Biochemist: The target is a conjugal transfer protein from an unclassified Methanosphaera, possibly a single domain: MNSDIINTLFSNIDKIHTTQMGIGRIKRNLKLDLDDGDVVDYCIKRISEYDEVVLKGKNYYIHVDDMIFTVNKNSFTIITAHLK

The starting nanobody is: QVQLVESGGGVVQAGGSLRLSCAASGSTSNILVYAWYRQAPGNVRRLVAAIGAESGKTNYEDSVRGRFTISRDNAENTVSLQMNSLKPEDTAIYYCNVLWLNRALHSAVYSWGQGTQVTVSS

Modelled complex:
């Protein structure tokens, strides 16, 4: 795990967000029963509990238990999340 | 709206030990991560150790791994840093830090303590 990658992500944690389309995708993919406003909060909480963070191409891939969050490295947009 | 109070700094001989403590108050149910950072003279502030508030997962800077142990007391909302086998290069101001969730803004926010000096003499 590269500590510079972790430090850069977490120095920008306040910018983590997603789009309305992203909320729908994340809820479907992770099977969440949450209000839309709670989805971002959930994602931030899970990202903070990361097991591993990989920077590949334009995205961070954040592994948390059986989940992977994909976050754009420039905008800090959560593009999607998946179960393994 | 998380307040932090550090204690436990001081002067110690090389090879000695110190235990830093940090008490959190306010909106503590929203804390995601407790951490300790340090800033040595002439250097930038750097992460030393972190612990997930819920998960208990820990991360350490390489230079302190095996010598420092971060722990938290869930009942007292206190995080501690046990520092063993101290070296002169560990001399720094140590800062307690938390990452917490501001639910009104749907964003993560850092709060910082005022810092406590640790000086390790030869």
């Amino acid at each position: 795990m590269n500590s510079d990658i972790i430090n850069t992500l977490f120095s920008n944690i306040d910018k983590i967000h997603t789009t309305q389309m992203g909320i729908g995708r994340i809820k479907r993919n992770l099977k969440l029963d949450l209000d839309d406003g709670d989805v971002v909060d959930y994602c931030i909480k899970r990202i903070s509990e990361y097991d591993e963070v990989v920077l590949k191409g334009k995205n961070y891939y954040i592994h948390v238990d059986d989940m992977i969050f994909t976050v754009n490295k420039n905008s800090f947009t959560i593009i999607t999340a998946h179960l393994k | 709206q998380v307040q932090l109070v550090e204690s436990g700094g001081g002067v110690v001989q090389a090879g000695g030990s110190l235990r830093l403590s940090c008490a959190a108050s306010g909106s503590t149910s929203n804390i995601l991560v407790y951490a300790w950072y340090r800033q040595a003279p002439g250097n930038v502030r750097r992460l030393v150790a972190a612990i997930g508030a819920e998960s208990g997962k820990t991360n350490y800077e390489d230079s302190v791994r095996g010598r420092f142990t971060i722990s938290r007391d869930n009942a007292e909302n206190t995080v501690s840093l046990q520092m063993n086998s101290l070296k002169p290069e560990d001399t720094a101001i140590y800062y307690c830090n938390v990452l917490w969730l501001n639910r009104a803004l749907h964003s993560a926010v850092y709060s910082w303590g005022q810092g406590t000096q640790v000086t390790v003499s030869s």

Structural biologist: All structures and binding outcomes here are computed predictions, not assay results.

Biochemist: Numbering each chain sequentially, what does the binder swap K57R do?

Structural biologist: In CDR2, K57 forms a salt bridge with target D51 and hydrogen-bonds to E49's backbone. The swap is predicted to be damaging. Arginine trades both contacts for a bond to target Y50's backbone, apparently a poor exchange.

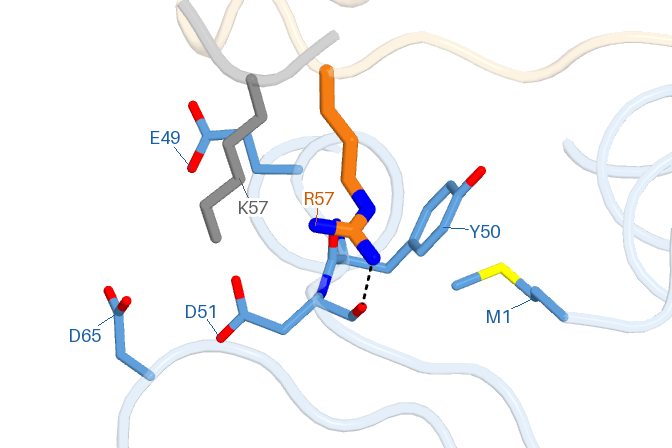
K57R near target E49, Y50 and D51, with the old side chain gray, the new one orange and target residues blue. Only one of the repeated predictions is pictured each time, with dashes for its possible hydrogen bonds; some don't hold up in repeat predictions, and the text doesn't count them.

Biochemist: What about A108K, in CDR3?

Structural biologist: A108 rests against target I13. The modelled interaction gets weaker. Lysine reaches target D14, I44 and D41, but the binder shifts and its R103 loses a salt bridge to D41. The long side chain may not fit.

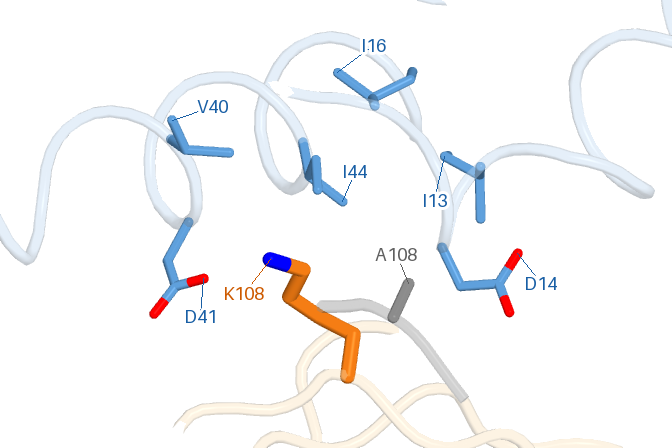
A108K near target I13, D14, D41 and I44.

Biochemist: And Y110N, in the same loop?

Structural biologist: Y110 lies against target F10 and I13, hydrogen-bonding to F10's backbone. The swap is predicted to be beneficial and gives the new parent. Asparagine keeps that bond, suggesting the ring is unhelpful bulk.

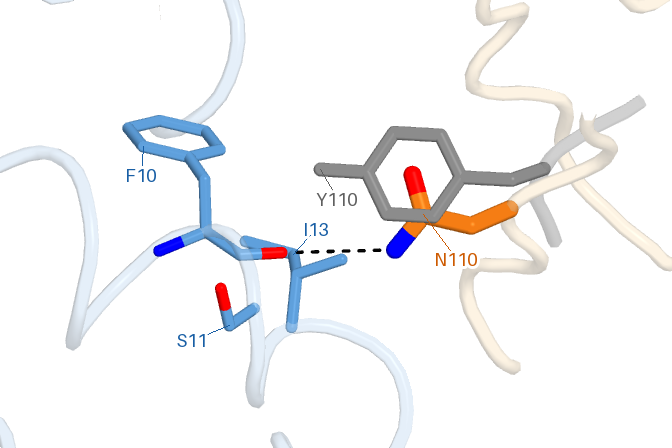
Y110N near target F10 and I13.

Biochemist: How does N110L compare?

Structural biologist: It underperforms in silico against asparagine with its backbone bond. Leucine touches target I13 and D14, but its side chain cannot hydrogen-bond. This position seems to prefer something compact and polar.

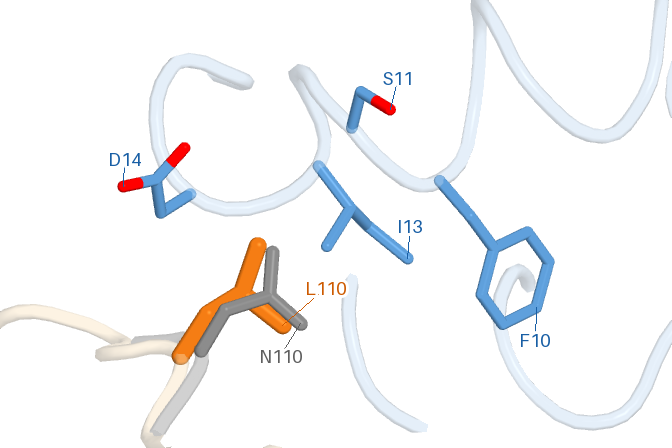
N110L near target F10, I13 and D14.

Biochemist: What happens with V33I/H106S?

Structural biologist: V33, in CDR1, touches target S48. H106, in CDR3, nestles against target G37, V40 and D41, hydrogen-bonding to D41 and G37's backbone. The pair is predicted to be deleterious. Isoleucine still meets S48, while serine makes no lasting contact. Losing histidine is the likelier cause, though neither swap is isolated.

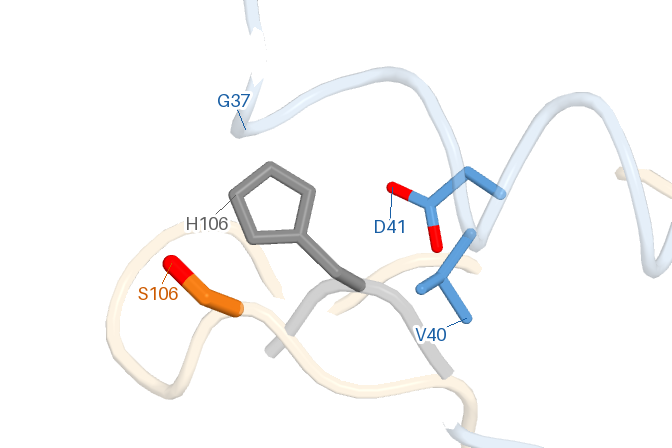
H106S near target G37, V40 and D41.

Biochemist: And H106K alone, at that same patch?

Structural biologist: The modelled interaction weakens. Lysine finds no stable partner despite the acidic target D41 nearby, so positive charge apparently cannot replace histidine's shape and hydrogen bonds.

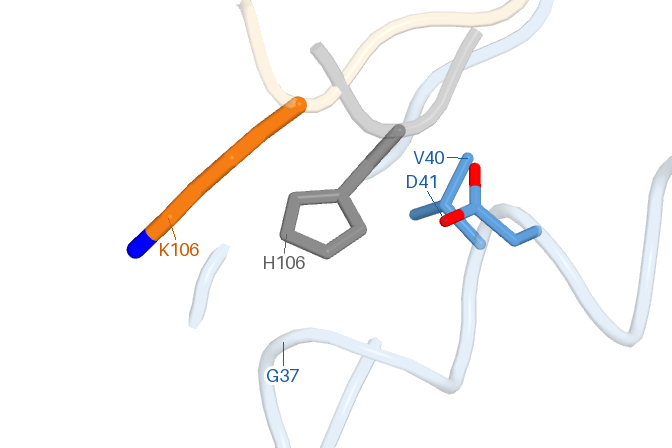
H106K near target G37, V40 and D41.

Biochemist: What does E54R/H106R do?

Structural biologist: Besides that histidine, it replaces CDR2's E54, which pairs with target K45 near the like-charged E49. This is predicted to be severely damaging. No reliable binding arrangement emerges, so contacts cannot apportion the blame.

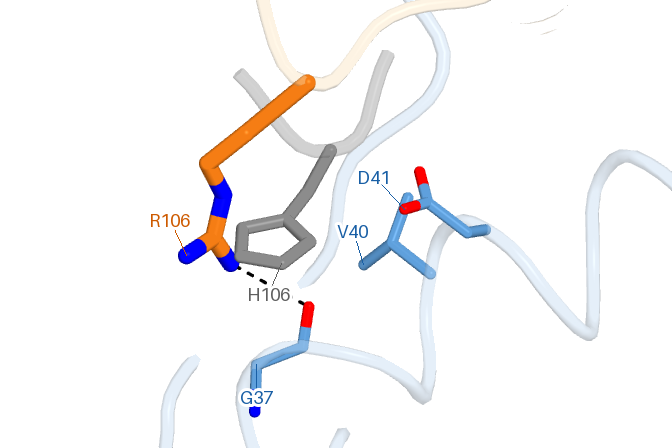
H106R with target G37, V40 and D41.

Biochemist: How about G52R/A108G?

Structural biologist: G52, in CDR2, has no regular partner, and A108 touches target I13. The pair outperforms in silico and becomes the parent. Arginine lies against target E49 and Y50, hydrogen-bonding to Y50, while glycine only grazes I13, D14 and I44. Binder E54 switches from target K45 to R46 and also engages E49. Either added contacts or reduced crowding could explain the gain.

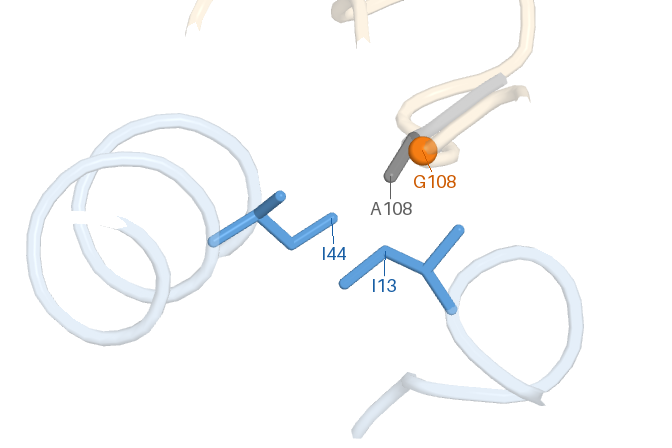
A108G near target I13 and I44.

Biochemist: With binder E54 now meeting target R46 and E49, what does E54S do?

Structural biologist: It is predicted to be tolerated, and the parent stays. Serine keeps a backbone bond to E49. Losing the salt bridge may be offset by ending the repulsion from that acidic neighbour.

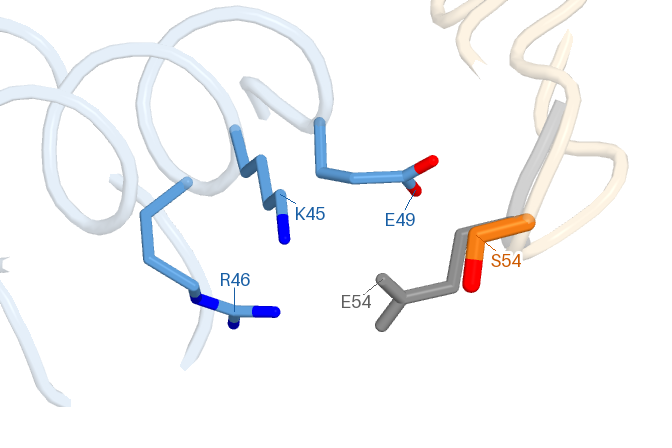
E54S near target K45, R46 and E49.

Biochemist: And next door, A53H?

Structural biologist: A53 only brushes target E49. The swap is predicted to be neutral and is not kept. Histidine makes equally little contact, which probably explains the indifference.

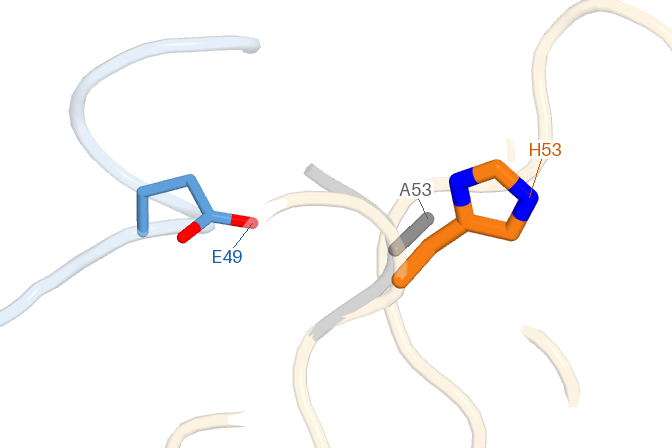
A53H near target E49.

Biochemist: What about R52N, where arginine engages target E49 and Y50?

Structural biologist: The modelled interaction is essentially unchanged, so the parent stands. Asparagine bonds to target S48's backbone, and binder E54 returns to target K45, apparently an equivalent arrangement.

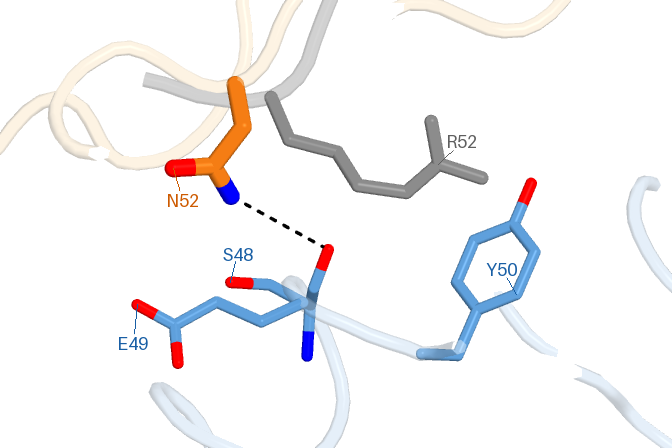
R52N near target S48, E49 and Y50.

Biochemist: And removing that side chain altogether, with R52G?

Structural biologist: That is also predicted to be neutral, although glycine holds no target contact. The parent keeps arginine, but this round suggests that A108G supplies the earlier gain, perhaps by making room or freeing the loop.

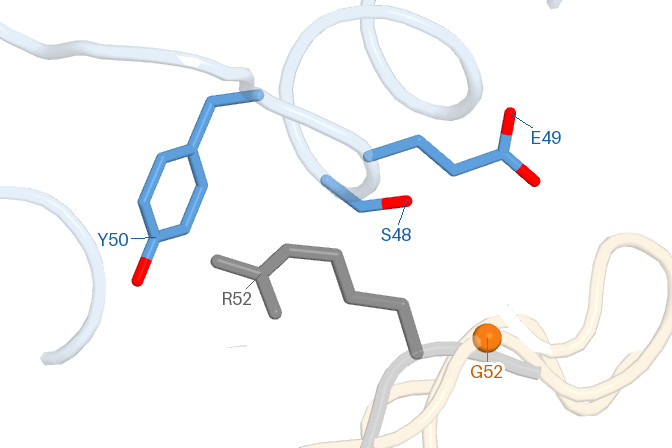
R52G near target S48, E49 and Y50.

Biochemist: How does S55T fare?

Structural biologist: S55, in CDR2, hydrogen-bonds to target E49 through backbone and side chain. The swap is predicted to be tolerated, without being adopted. Threonine scarcely reaches E49, but new bonds from binder R52 and K57 to the target backbone may compensate.

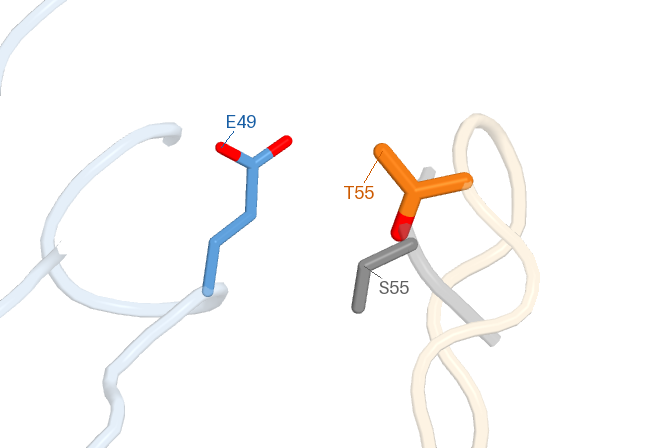
S55T near target E49.

Biochemist: What about E54Q/S107G?

Structural biologist: E54 engages target R46 and E49, while S107, in CDR3, bonds to target D14's backbone. The pair underperforms in silico. Glutamine keeps the E49 contacts without the salt bridge, and glycine's backbone bonds to target D41. Binder H106 loses some packing, but it does so with the tolerated E54S too, leaving the cause unclear.

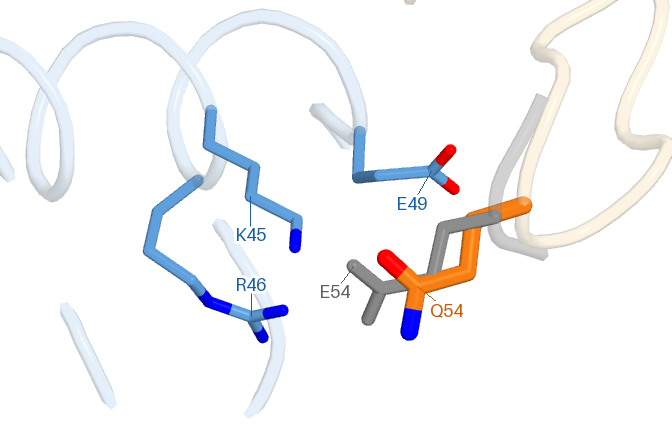
E54Q near target K45, R46 and E49.

Biochemist: And replacing that glutamate with E54R alone?

Structural biologist: The modelled interaction gets far weaker, and the binder finds no convincing placement. A long, positive side chain is probably repelled by target K45 and R46. That could also account for E54R/H106R.

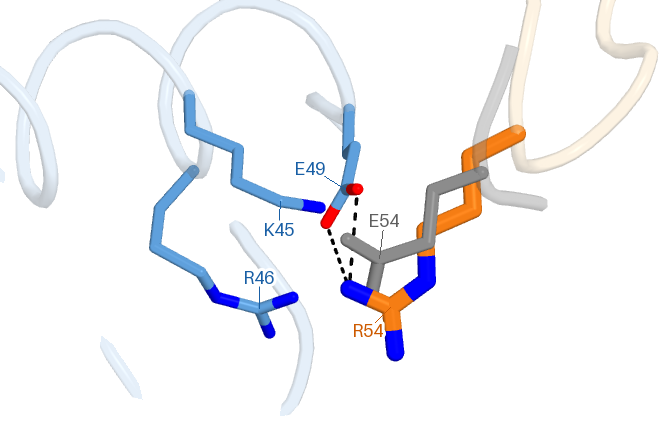
E54R with target K45, R46 and E49.

Biochemist: What does L32I/L99A do?

Structural biologist: L32, in CDR1, leans on target K45 and S48, and L99, in CDR3, on target F10 and I13. The pair is predicted to be advantageous and becomes the parent. Isoleucine meets I13 and S48, and alanine retains I13. Binder V33 gains target F10 and binder L47 gains target I6 and N7, although binder N110 loses its bond. The surfaces may settle together better, but neither swap can be credited alone.

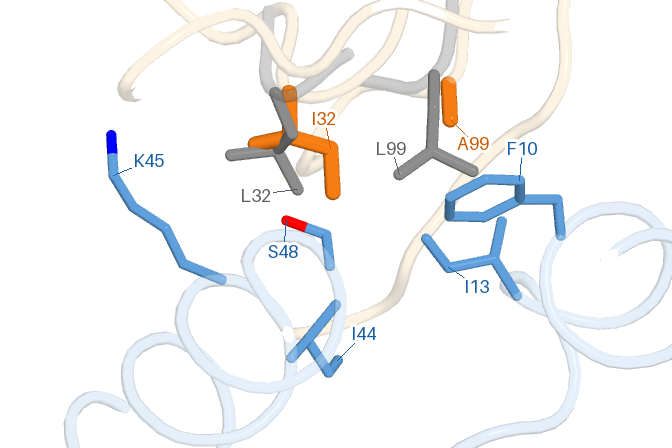
L32I/L99A near target F10, I13, K45 and S48.

Biochemist: How about E54Y on this parent?

Structural biologist: E54 now bridges to both target K45 and R46, and contacts E49. The swap is predicted to be deleterious. Tyrosine keeps the E49 contacts but forms neither salt bridge, and its bulk may be harder to accommodate than serine's.

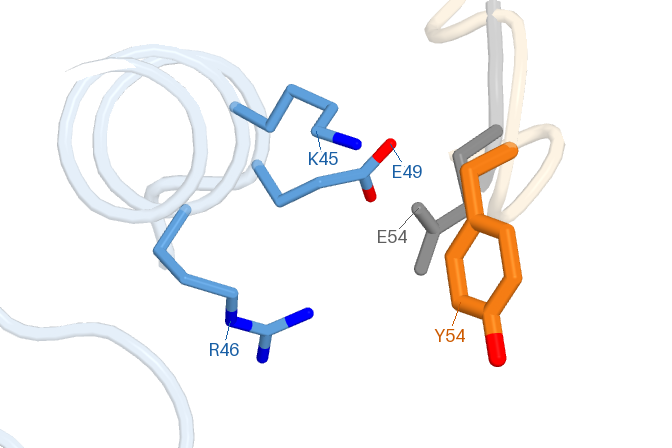
E54Y near target K45, R46 and E49.

Biochemist: And L101Y?

Structural biologist: L101, in CDR3, sits against target D41 and I44. The modelled interaction gets weaker. Tyrosine additionally reaches target V40, but binder I32 loses its packing and E54 its bridge to target K45. The larger ring may nudge the other loops out of place.

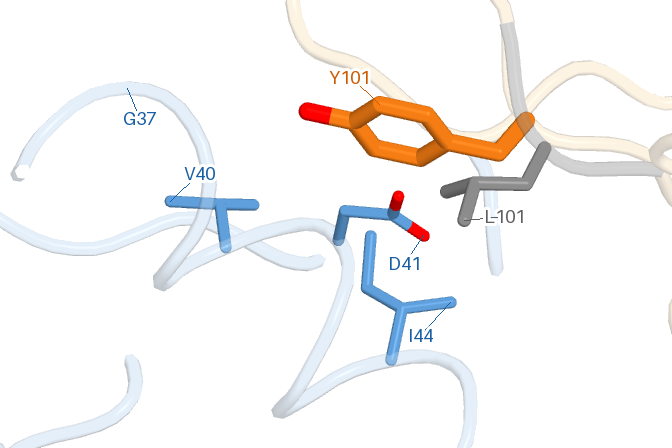
L101Y near target V40, D41 and I44.

Biochemist: Which design comes out best overall?

Structural biologist: The one carrying L32I/G52R/L99A/A108G/Y110N. It far outperforms the start in silico, with a confidently predicted interface: QVQLVESGGGVVQAGGSLRLSCAASGSTSNIIVYAWYRQAPGNVRRLVAAIRAESGKTNYEDSVRGRFTISRDNAENTVSLQMNSLKPEDTAIYYCNVAWLNRALHSGVNSWGQGTQVTVSS

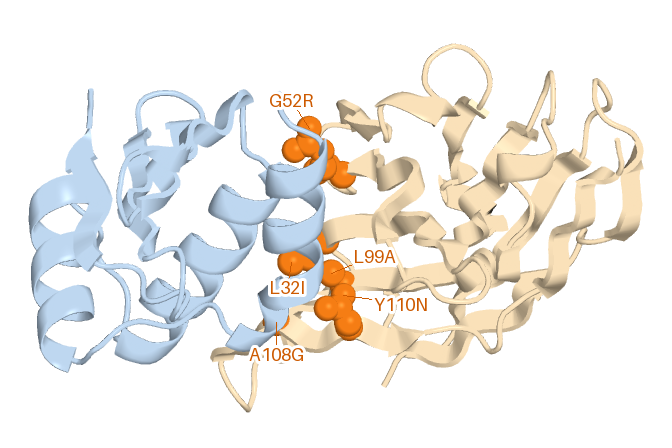
The whole final complex, with the target pale blue, the binder pale orange and side chains differing from the start as orange spheres.

Biochemist: So what does this target want from a binder?

Structural biologist: The predictions favor modestly sized hydrophobic side chains against its helices. Binder I32 and A99 cover target I13, binder V33 and A50 meet target F10, and binder L101 rests on target I44. The framework contributes too, with L47 against target I6 and N7, and binder R46 paired with target D4.

Around that packing, they favor specific polar partners: histidine at binder 106 for target G37, V40 and D41, supported by binder R103, and lysine at 57 for target D51. Glutamate at binder 54 suits target K45 and R46, though serine is tolerated in an earlier parent. CDR3 appears to do best with glycine at 108 and asparagine at 110, while binder positions 52, 53 and 55 accept the alternatives tried.

The predictions argue most strongly against arginine at binder 54, and also against replacing H106, putting arginine at 57, or adding bulk at 101, 108 or 110. A larger side chain can gain local contacts while spoiling the modelled fit elsewhere.